# Editing a minibinder against a DinB-like protein

The target is a DinB-like domain-containing protein from Chloroflexota, possibly one domain of a longer chain. The starting design is a 63-residue minibinder with two helices.

Target: MNIDTQELLAQYERGPRELDALLSEHPNANLDVAHSPGGWTIRQIVHHISDGDDLWAMAIKAALAASGVHYTHDWYTTDNACFIPLDYSGRSIEPALALFRATRGHITQLLRHLPPDAWERYIMFKNQDMPKFEKATVALIVQIQATHALEHITEIRTMLETPGNKYNEEKRS

Starting design: MSREERRERDEDMLRFLLSMLDYLTRKLEKAAERGDEGAASHLLDMARMVRSMMRKVLRRMER

Here is the predicted structure of the unmutated complex.
């Protein structure tokens, strides 16, 4: 494994560690508040991270096993339509955190066992939010997923550490 | 990794991110048309994240 792929994997592995550390710093946090009206809650963000990571881990394996294969997922869209049918508001985050840790560990072990040219294997990816299929290499997927998780962790930190607008989706009493 | 391989990787990343940004903008327009401020707020946050990622790639390519 060359230096560039070592750096990508190091960034990729940071996500679960940093999320666990952040949540451990705030063990009594209300996960059901949002930073702004209509924004996502911490609970929703954690489920979003975990499900996105799971489906993109499958994309990595598809790229490795069958380079050039067409890969789509229209259920995981930018308009958050999956949040309701998957009940992101009503479920404990603990299984999502466990999956996130396991998925990152599983993919990291796999990629460390492969030669550098495996990272150029790819899928042709499209979802309903894109106009056409685009080439997504293993390297691109790893880089996007590492960045995506860390950006959401920064968002969660801001929500936990900034006194300000704290909105529940609905008041019950 | 060769210089050509690094540039191709960065160009693929920008192309992918541009496709996402284009569709986020279209979704935002539709959310605004129907008055869905929650969806619009979320779509703006996602667009900011995509733009941040694009800026990081562009800075890397300048080195």
């Amino acid at each position: 494994m060359n230096i560039d792929t070592q750096e990508l994997l190091a960034q990729y592995e940071r996500g679960p560690r940093e999320l666990d550390a952040l949540l451990s710093e705030h063990p009594n946090a209300n996960l059901d508040v949002a930073h702004s009206p209509g924004g996502w809650t911490i609970r929703q963000i954690v489920h979003h991270i975990s499900d996105g990571d799971d489906l993109w881990a499958m994309a990595i394996k598809a790229a490795l096993a069958a380079s050039g294969v067409h890969y789509t997922h229209d259920w995981y869209t930018t308009d958050n339509a999956c949040f309701i049918p998957l009940d992101y508001s009503g479920r404990s985050i603990e299984p999502a955190l466990a999956l996130f840790r396991a998925t990152r560990g599983h993919i990291t072990q796999l990629l460390r066992h492969l030669p550098p040219d495996a990272w150029e294997r790819y899928i042709m990816f499209k979802n309903q939010d894109m106009p056409k299929f685009e080439k997504a290499t293993v390297a691109l997927i790893v880089q996007i997923q590492a960045t995506h998780a860390l950006e959401h962790i920064t968002e969660i930190r801001t929500m936990l550490e900034t006194p300000g607008n704290k909105y529940n989706e609905e008041k019950r009493s | 990794m060769s210089r050509e391989e690094r540039r191709e990787r960065d160009e693929d990343m920008l192309r992918f991110l541009l496709s996402m940004l284009d569709y986020l903008t279209r979704k935002l327009e539709k959310a605004a048309e129907r008055g869905d401020e929650g969806a619009a707020s979320h779509l703006l946050d996602m667009a900011r994240m995509v733009r941040s990622m694009m800026r990081k790639v562009l800075r890397r390519m300048e080195r």

The binder's first helix lays M13 and F16 against a largely hydrophobic target patch that includes L140 and I144, while R9 forms a salt bridge with target E120. Its second helix sets H42 against target W40, L43 against target T78, and M49 and M53 along the target helix running from I144 to H152.

Nothing here is measured in a lab: structures are predicted, and each effect is judged by a computed score for the interface. Every candidate is made from the best design so far and compared with it.

## Along the two binder helices

Q: What do R15G and K56E do together?

A: The modelled interaction stays about the same. Position 15, in the first helix, only grazes target E134 with either residue. Position 56, in the second, loses its salt bridge to target E151, which suggests that this bridge contributes little. Neither edit is kept.

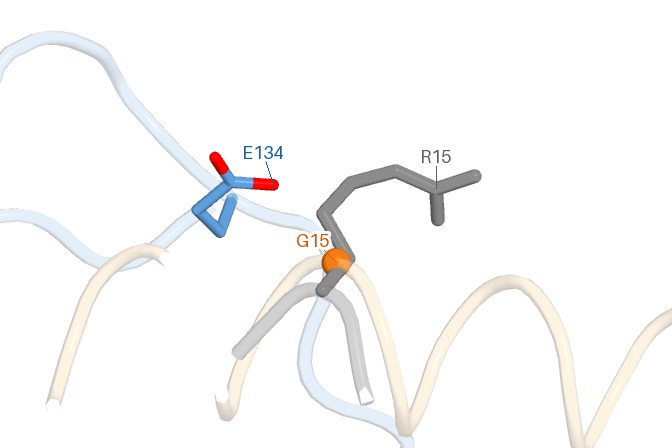
R15G beside target E134, with the old side chain gray, the new one orange and target residues blue. Throughout, dashed lines are the polar contacts of just the one model drawn; the text goes by what most predictions agree on, which may be fewer bonds.

Q: How does the binder fare with M1K and M53K?

A: The pair is predicted to impair binding and is dropped. Binder M1 had rested on target D4, and M53 on target I144 and T147, but the candidate cannot be placed reliably. A charge beside hydrophobic I144 may be costly, though the two edits cannot be separated.

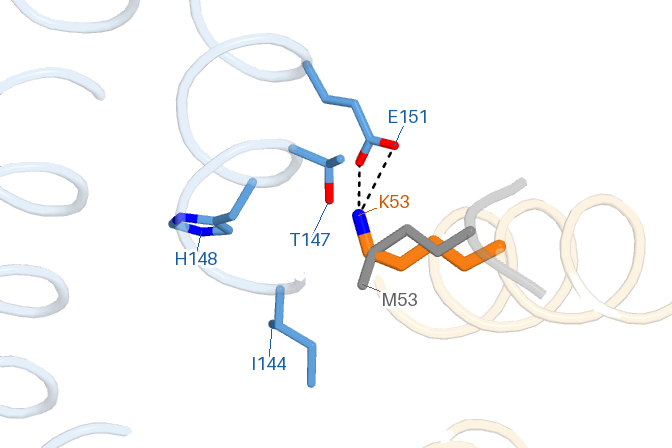
M53K with target I144, T147, H148 and E151.

Q: What about L43V with K56R?

A: The score shows no real change, and the starting design stays. The shorter valine hardly reaches target T78, and arginine does not maintain the bridge to target E151. Neither original contact seems essential.

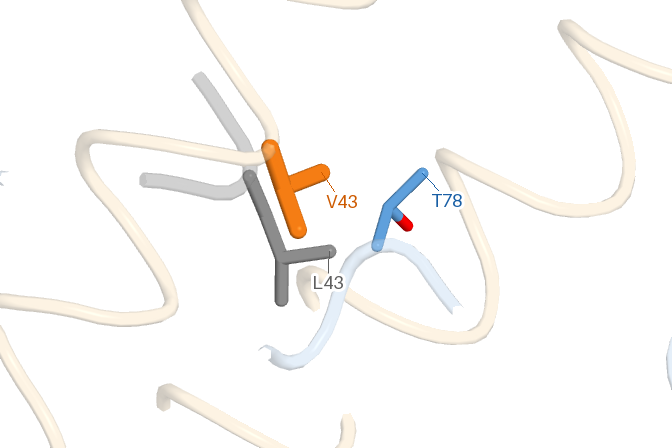
L43V beside target T78.

Q: What happens with Y23H and H42D?

A: This candidate is expected to be a weaker binder and is set aside. Binder Y23 had leaned on target D129, while H42 lay against target W40 and hydrogen-bonded to it. No dependable pose emerges, so the new contacts are unknown. Aspartate might be a poor substitute for a ring beside tryptophan.

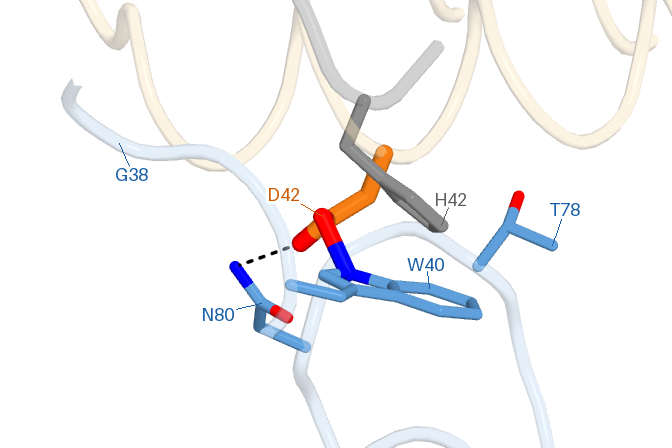
H42D with target G38, W40, T78 and N80.

Q: What does M53F do alone?

A: It is computed to be neutral and is not adopted. Phenylalanine covers target I144 and T147 as methionine does, so this spot appears to accept either hydrophobic shape.

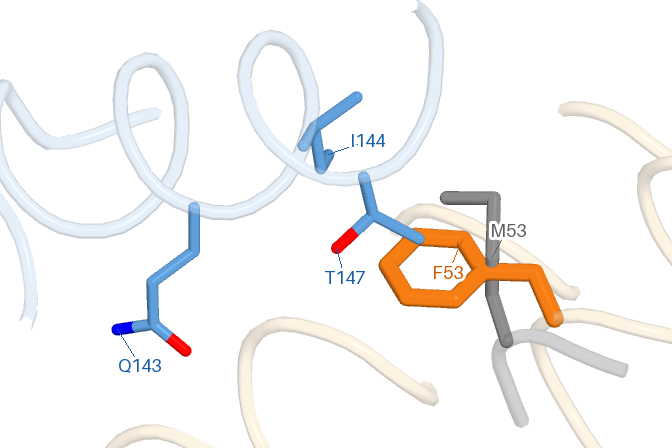
M53F with target Q143, I144 and T147.

Q: And R59E?

A: Predicted binding is essentially unchanged, so the edit is left behind. Neither side chain, near the end of the binder's second helix, holds a lasting contact with the target, which probably explains why reversing the charge matters so little.

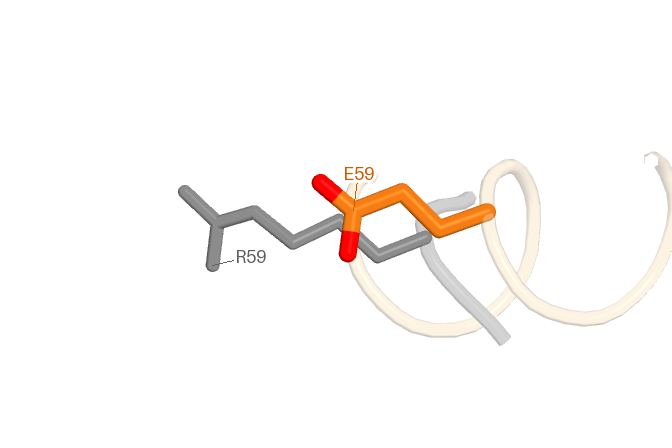
R59E, with no target residue close enough to draw.

Q: How do Y23H and M53H combine?

A: The candidate is inferior by the score and is discarded. Tyrosine had touched target D129 and methionine target I144 and T147, but with both histidines the pose is uncertain. A polar side chain at 53 may be unwelcome, although Y23H could also be responsible.

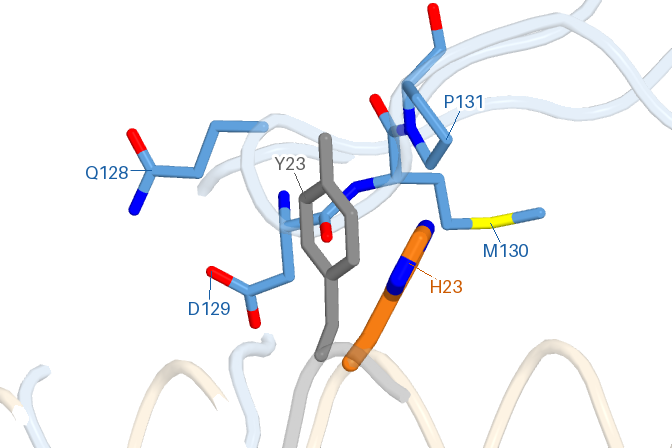
Y23H with target Q128, D129, M130 and P131.

## Around target L140, E120 and T78

Q: What follows from M13Q?

A: The modelled interaction gets much stronger, and this becomes the best design so far. Methionine had nestled against target L140, Q143 and I144, whereas glutamine only brushes target T137 and L140. The pose shifts, and binder K27 gains packing against target D129. Less contact at 13 does not itself explain the gain, but the methionine may have held the binder in a less favorable position.

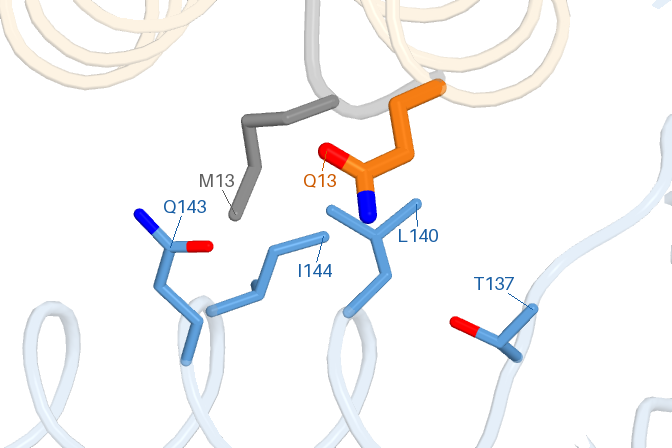
M13Q with target T137, L140, Q143 and I144.

Q: What is the effect of R9M with L43I?

A: It is computed to be strongly unfavorable, and neither edit is kept. Methionine cannot form the salt bridge to target E120, and isoleucine scarcely touches target T78. Binder R15 loses target E134, while Y23 trades target M130 for N127. Since L43V was tolerated earlier, the lost bridge is a plausible cause, though it is not tested alone.

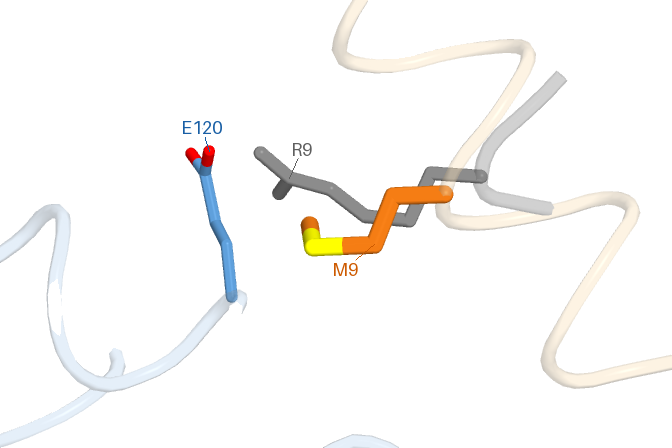
R9M beside target E120.

Q: How do L43Y and M54I fare?

A: They are predicted to improve binding, and both are carried forward. Tyrosine keeps the packing against target T78 and adds hydrogen bonds to it, including one to its backbone, which leucine's side chain cannot make. Position 54 has no persistent target contact before or after, so tyrosine is the likelier contributor. Elsewhere, binder Y23 gains target N127 and binder E37 gains target G38, while binder L24 and H42 each lose a contact with target T78.

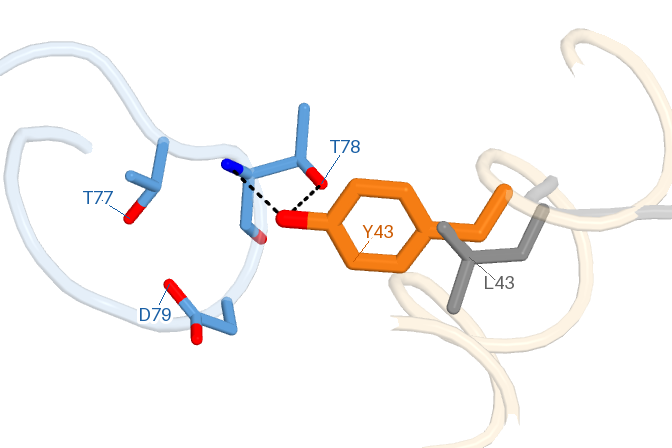
L43Y with target T77, T78 and D79.

## Around the target's P37–W40 loop and the binder's first helix

Q: What comes of R9Y and G38A?

A: The candidate is expected to be a much weaker binder and is dropped. Tyrosine gives up the bridge to target E120 and lies against target M1 and T137. Binder G38 had shared a backbone hydrogen bond with target G38, whereas alanine rests on target G39. Binder E37 also loses that loop. Either the missing charge or the added methyl group at a close backbone approach could be responsible.

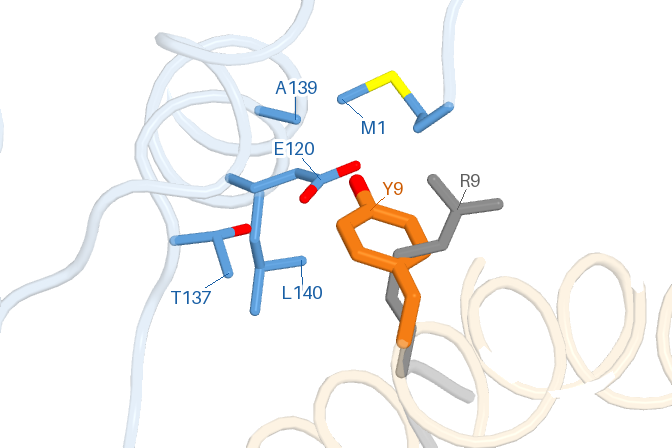
R9Y with target M1, E120, T137, A139 and L140.

Q: What about Q13A with H42N?

A: The modelled interaction gets far weaker, so the best design so far stands. Alanine loses the light touch on target L140. Asparagine retains target W40 but not the histidine's packing against target H48 and T78. The backbone bond between the two G38 residues also disappears, suggesting that this end of the interface loosens.

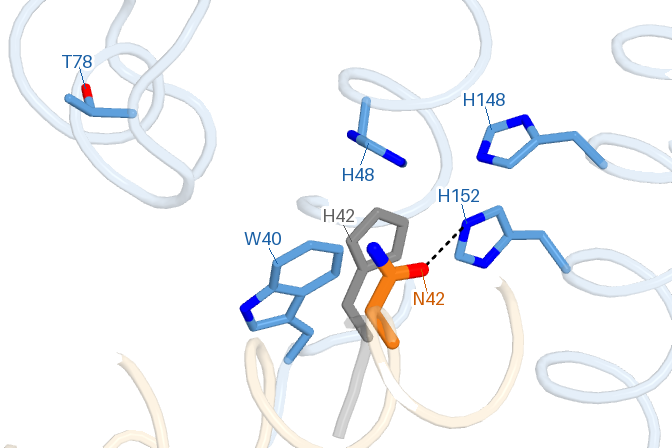
H42N with target W40, H48, T78, H148 and H152.

## Along the target's Q143–E155 helix and its neighboring loops

Q: What do D45M and M53F do together?

A: The candidate is superior by the score and becomes the best design so far. Aspartate had placed a negative charge near target E155. Methionine removes that likely repulsion and lies against target E151 and H152. Phenylalanine keeps methionine's contacts with target Q143, I144 and T147, and binder H42 gains hydrogen bonds to target H48 and T78. M53F was neutral in the starting design, which points toward D45M without proving it.

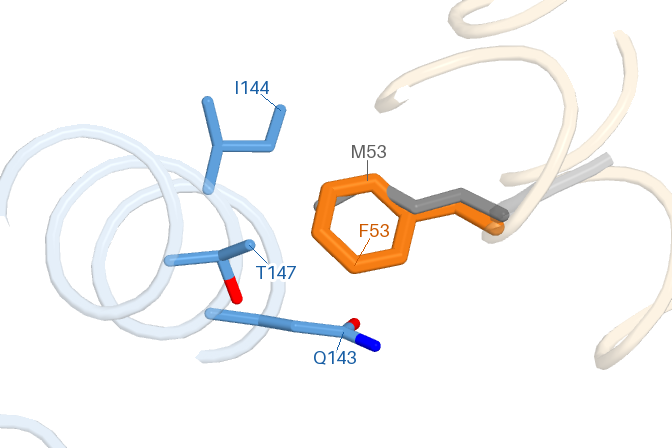
M53F with target Q143, I144 and T147.

Q: How does Y23H behave alone?

A: It makes little computed difference and is not kept. Histidine lets go of target D129 but still covers target N127 and M130. This hints that its partner edits caused the earlier losses, although the design has since changed.

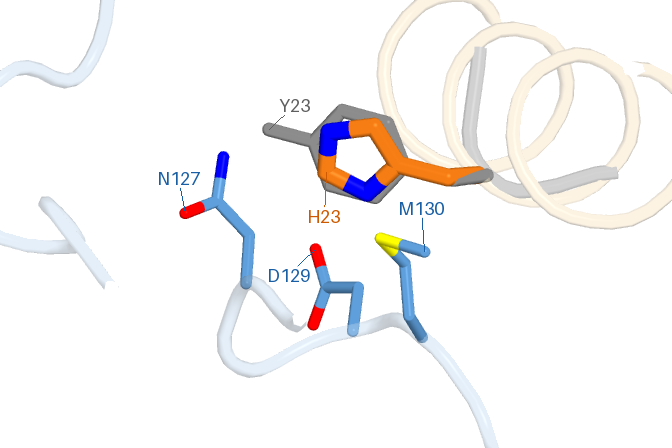
Y23H with target N127, D129 and M130.

Q: And H42N alone?

A: Predicted binding holds about level, and histidine stays. Asparagine loses contact with target H48, but still rests on target W40 and hydrogen-bonds to target T78 and H152. A neutral polar side chain seems sufficient in this design.

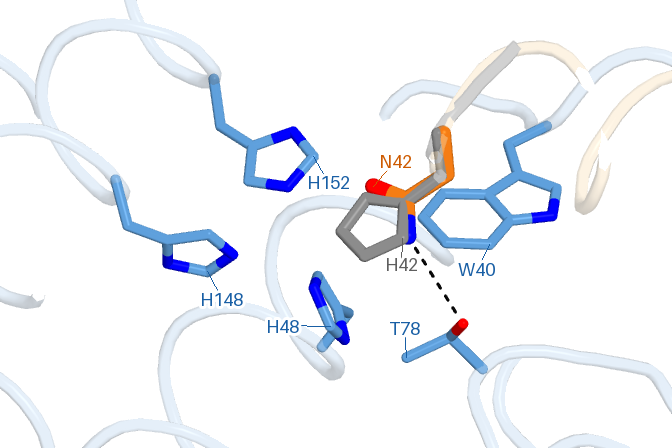
H42N with target W40, H48, T78, H148 and H152.

Q: What does Q13A do by itself?

A: The candidate is on a par by the score and is not adopted. Alanine grazes target L140 and no longer reaches target T137, so glutamine's amide appears dispensable. The large loss from Q13A with H42N may reflect their combination, or the earlier design's lack of M45 and F53.

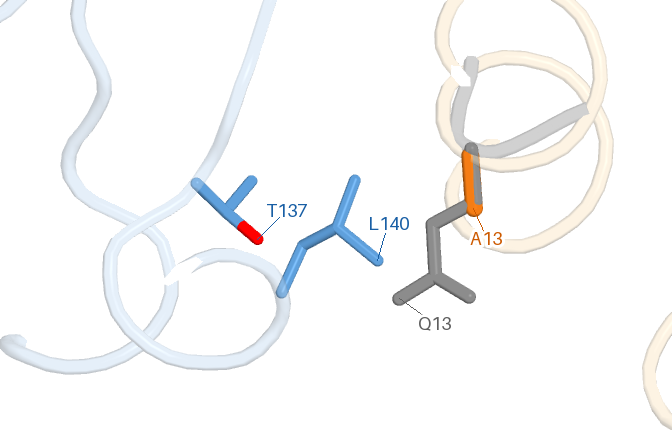
Q13A with target T137 and L140.

Q: What happens with K30Q and K56E?

A: The modelled interaction barely moves, and neither edit is kept. Position 30, in the binder's first helix, only skims target D129 either way, and position 56 has no stable partner. Binder H42 gains a hydrogen bond to target H148 without evident benefit.

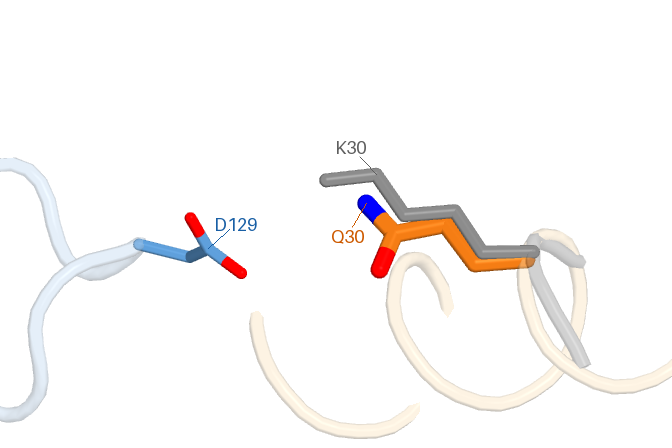
K30Q beside target D129.

## The resulting complex

The best design overall carries M13Q, L43Y, D45M, M53F and M54I. It is far superior to the start by the score, and its interface is predicted with confidence.

Final design: MSREERRERDEDQLRFLLSMLDYLTRKLEKAAERGDEGAASHYLMMARMVRSFIRKVLRRMER

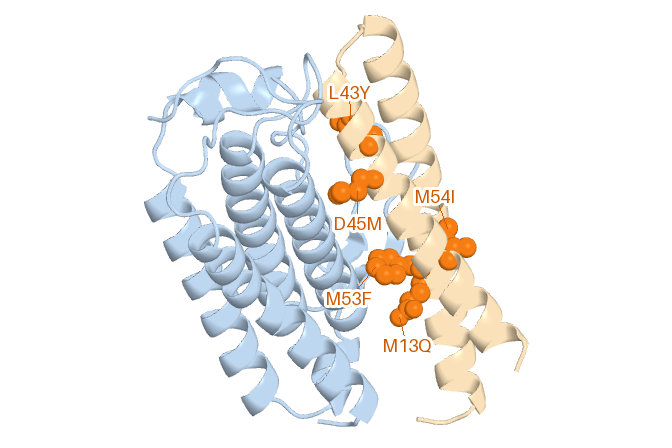
The whole final complex, with the target pale blue, the binder pale orange and side chains that differ from the start as orange spheres.

## What this target wants

The predictions favor hydrophobic side chains along the target's Q143–H152 stretch, supplied by binder M45, M46, M49 and F53, with methionine also acceptable at 53. Binder F16 and M20 cover target F125, though neither was varied. At 13, glutamine is favored over methionine, and alanine serves equally in the final design.

Near target T78, the predictions favor hydrogen-bonding side chains: tyrosine at 43 and histidine or, in the final design, asparagine at 42. Tyrosine or histidine at 23 covers target N127 and M130. Binder D12, K27 and R34 form salt bridges with target K135, D129 and D79, respectively, while the charges at 30, 56 and 59 seem to matter little.

The predictions argue against an acid at 42 or 45, lysine or histidine at 53, and replacing binder G38 or R9, even though R9's bridge is not among the final contacts. Each of these cautions rests on paired edits and remains an inference.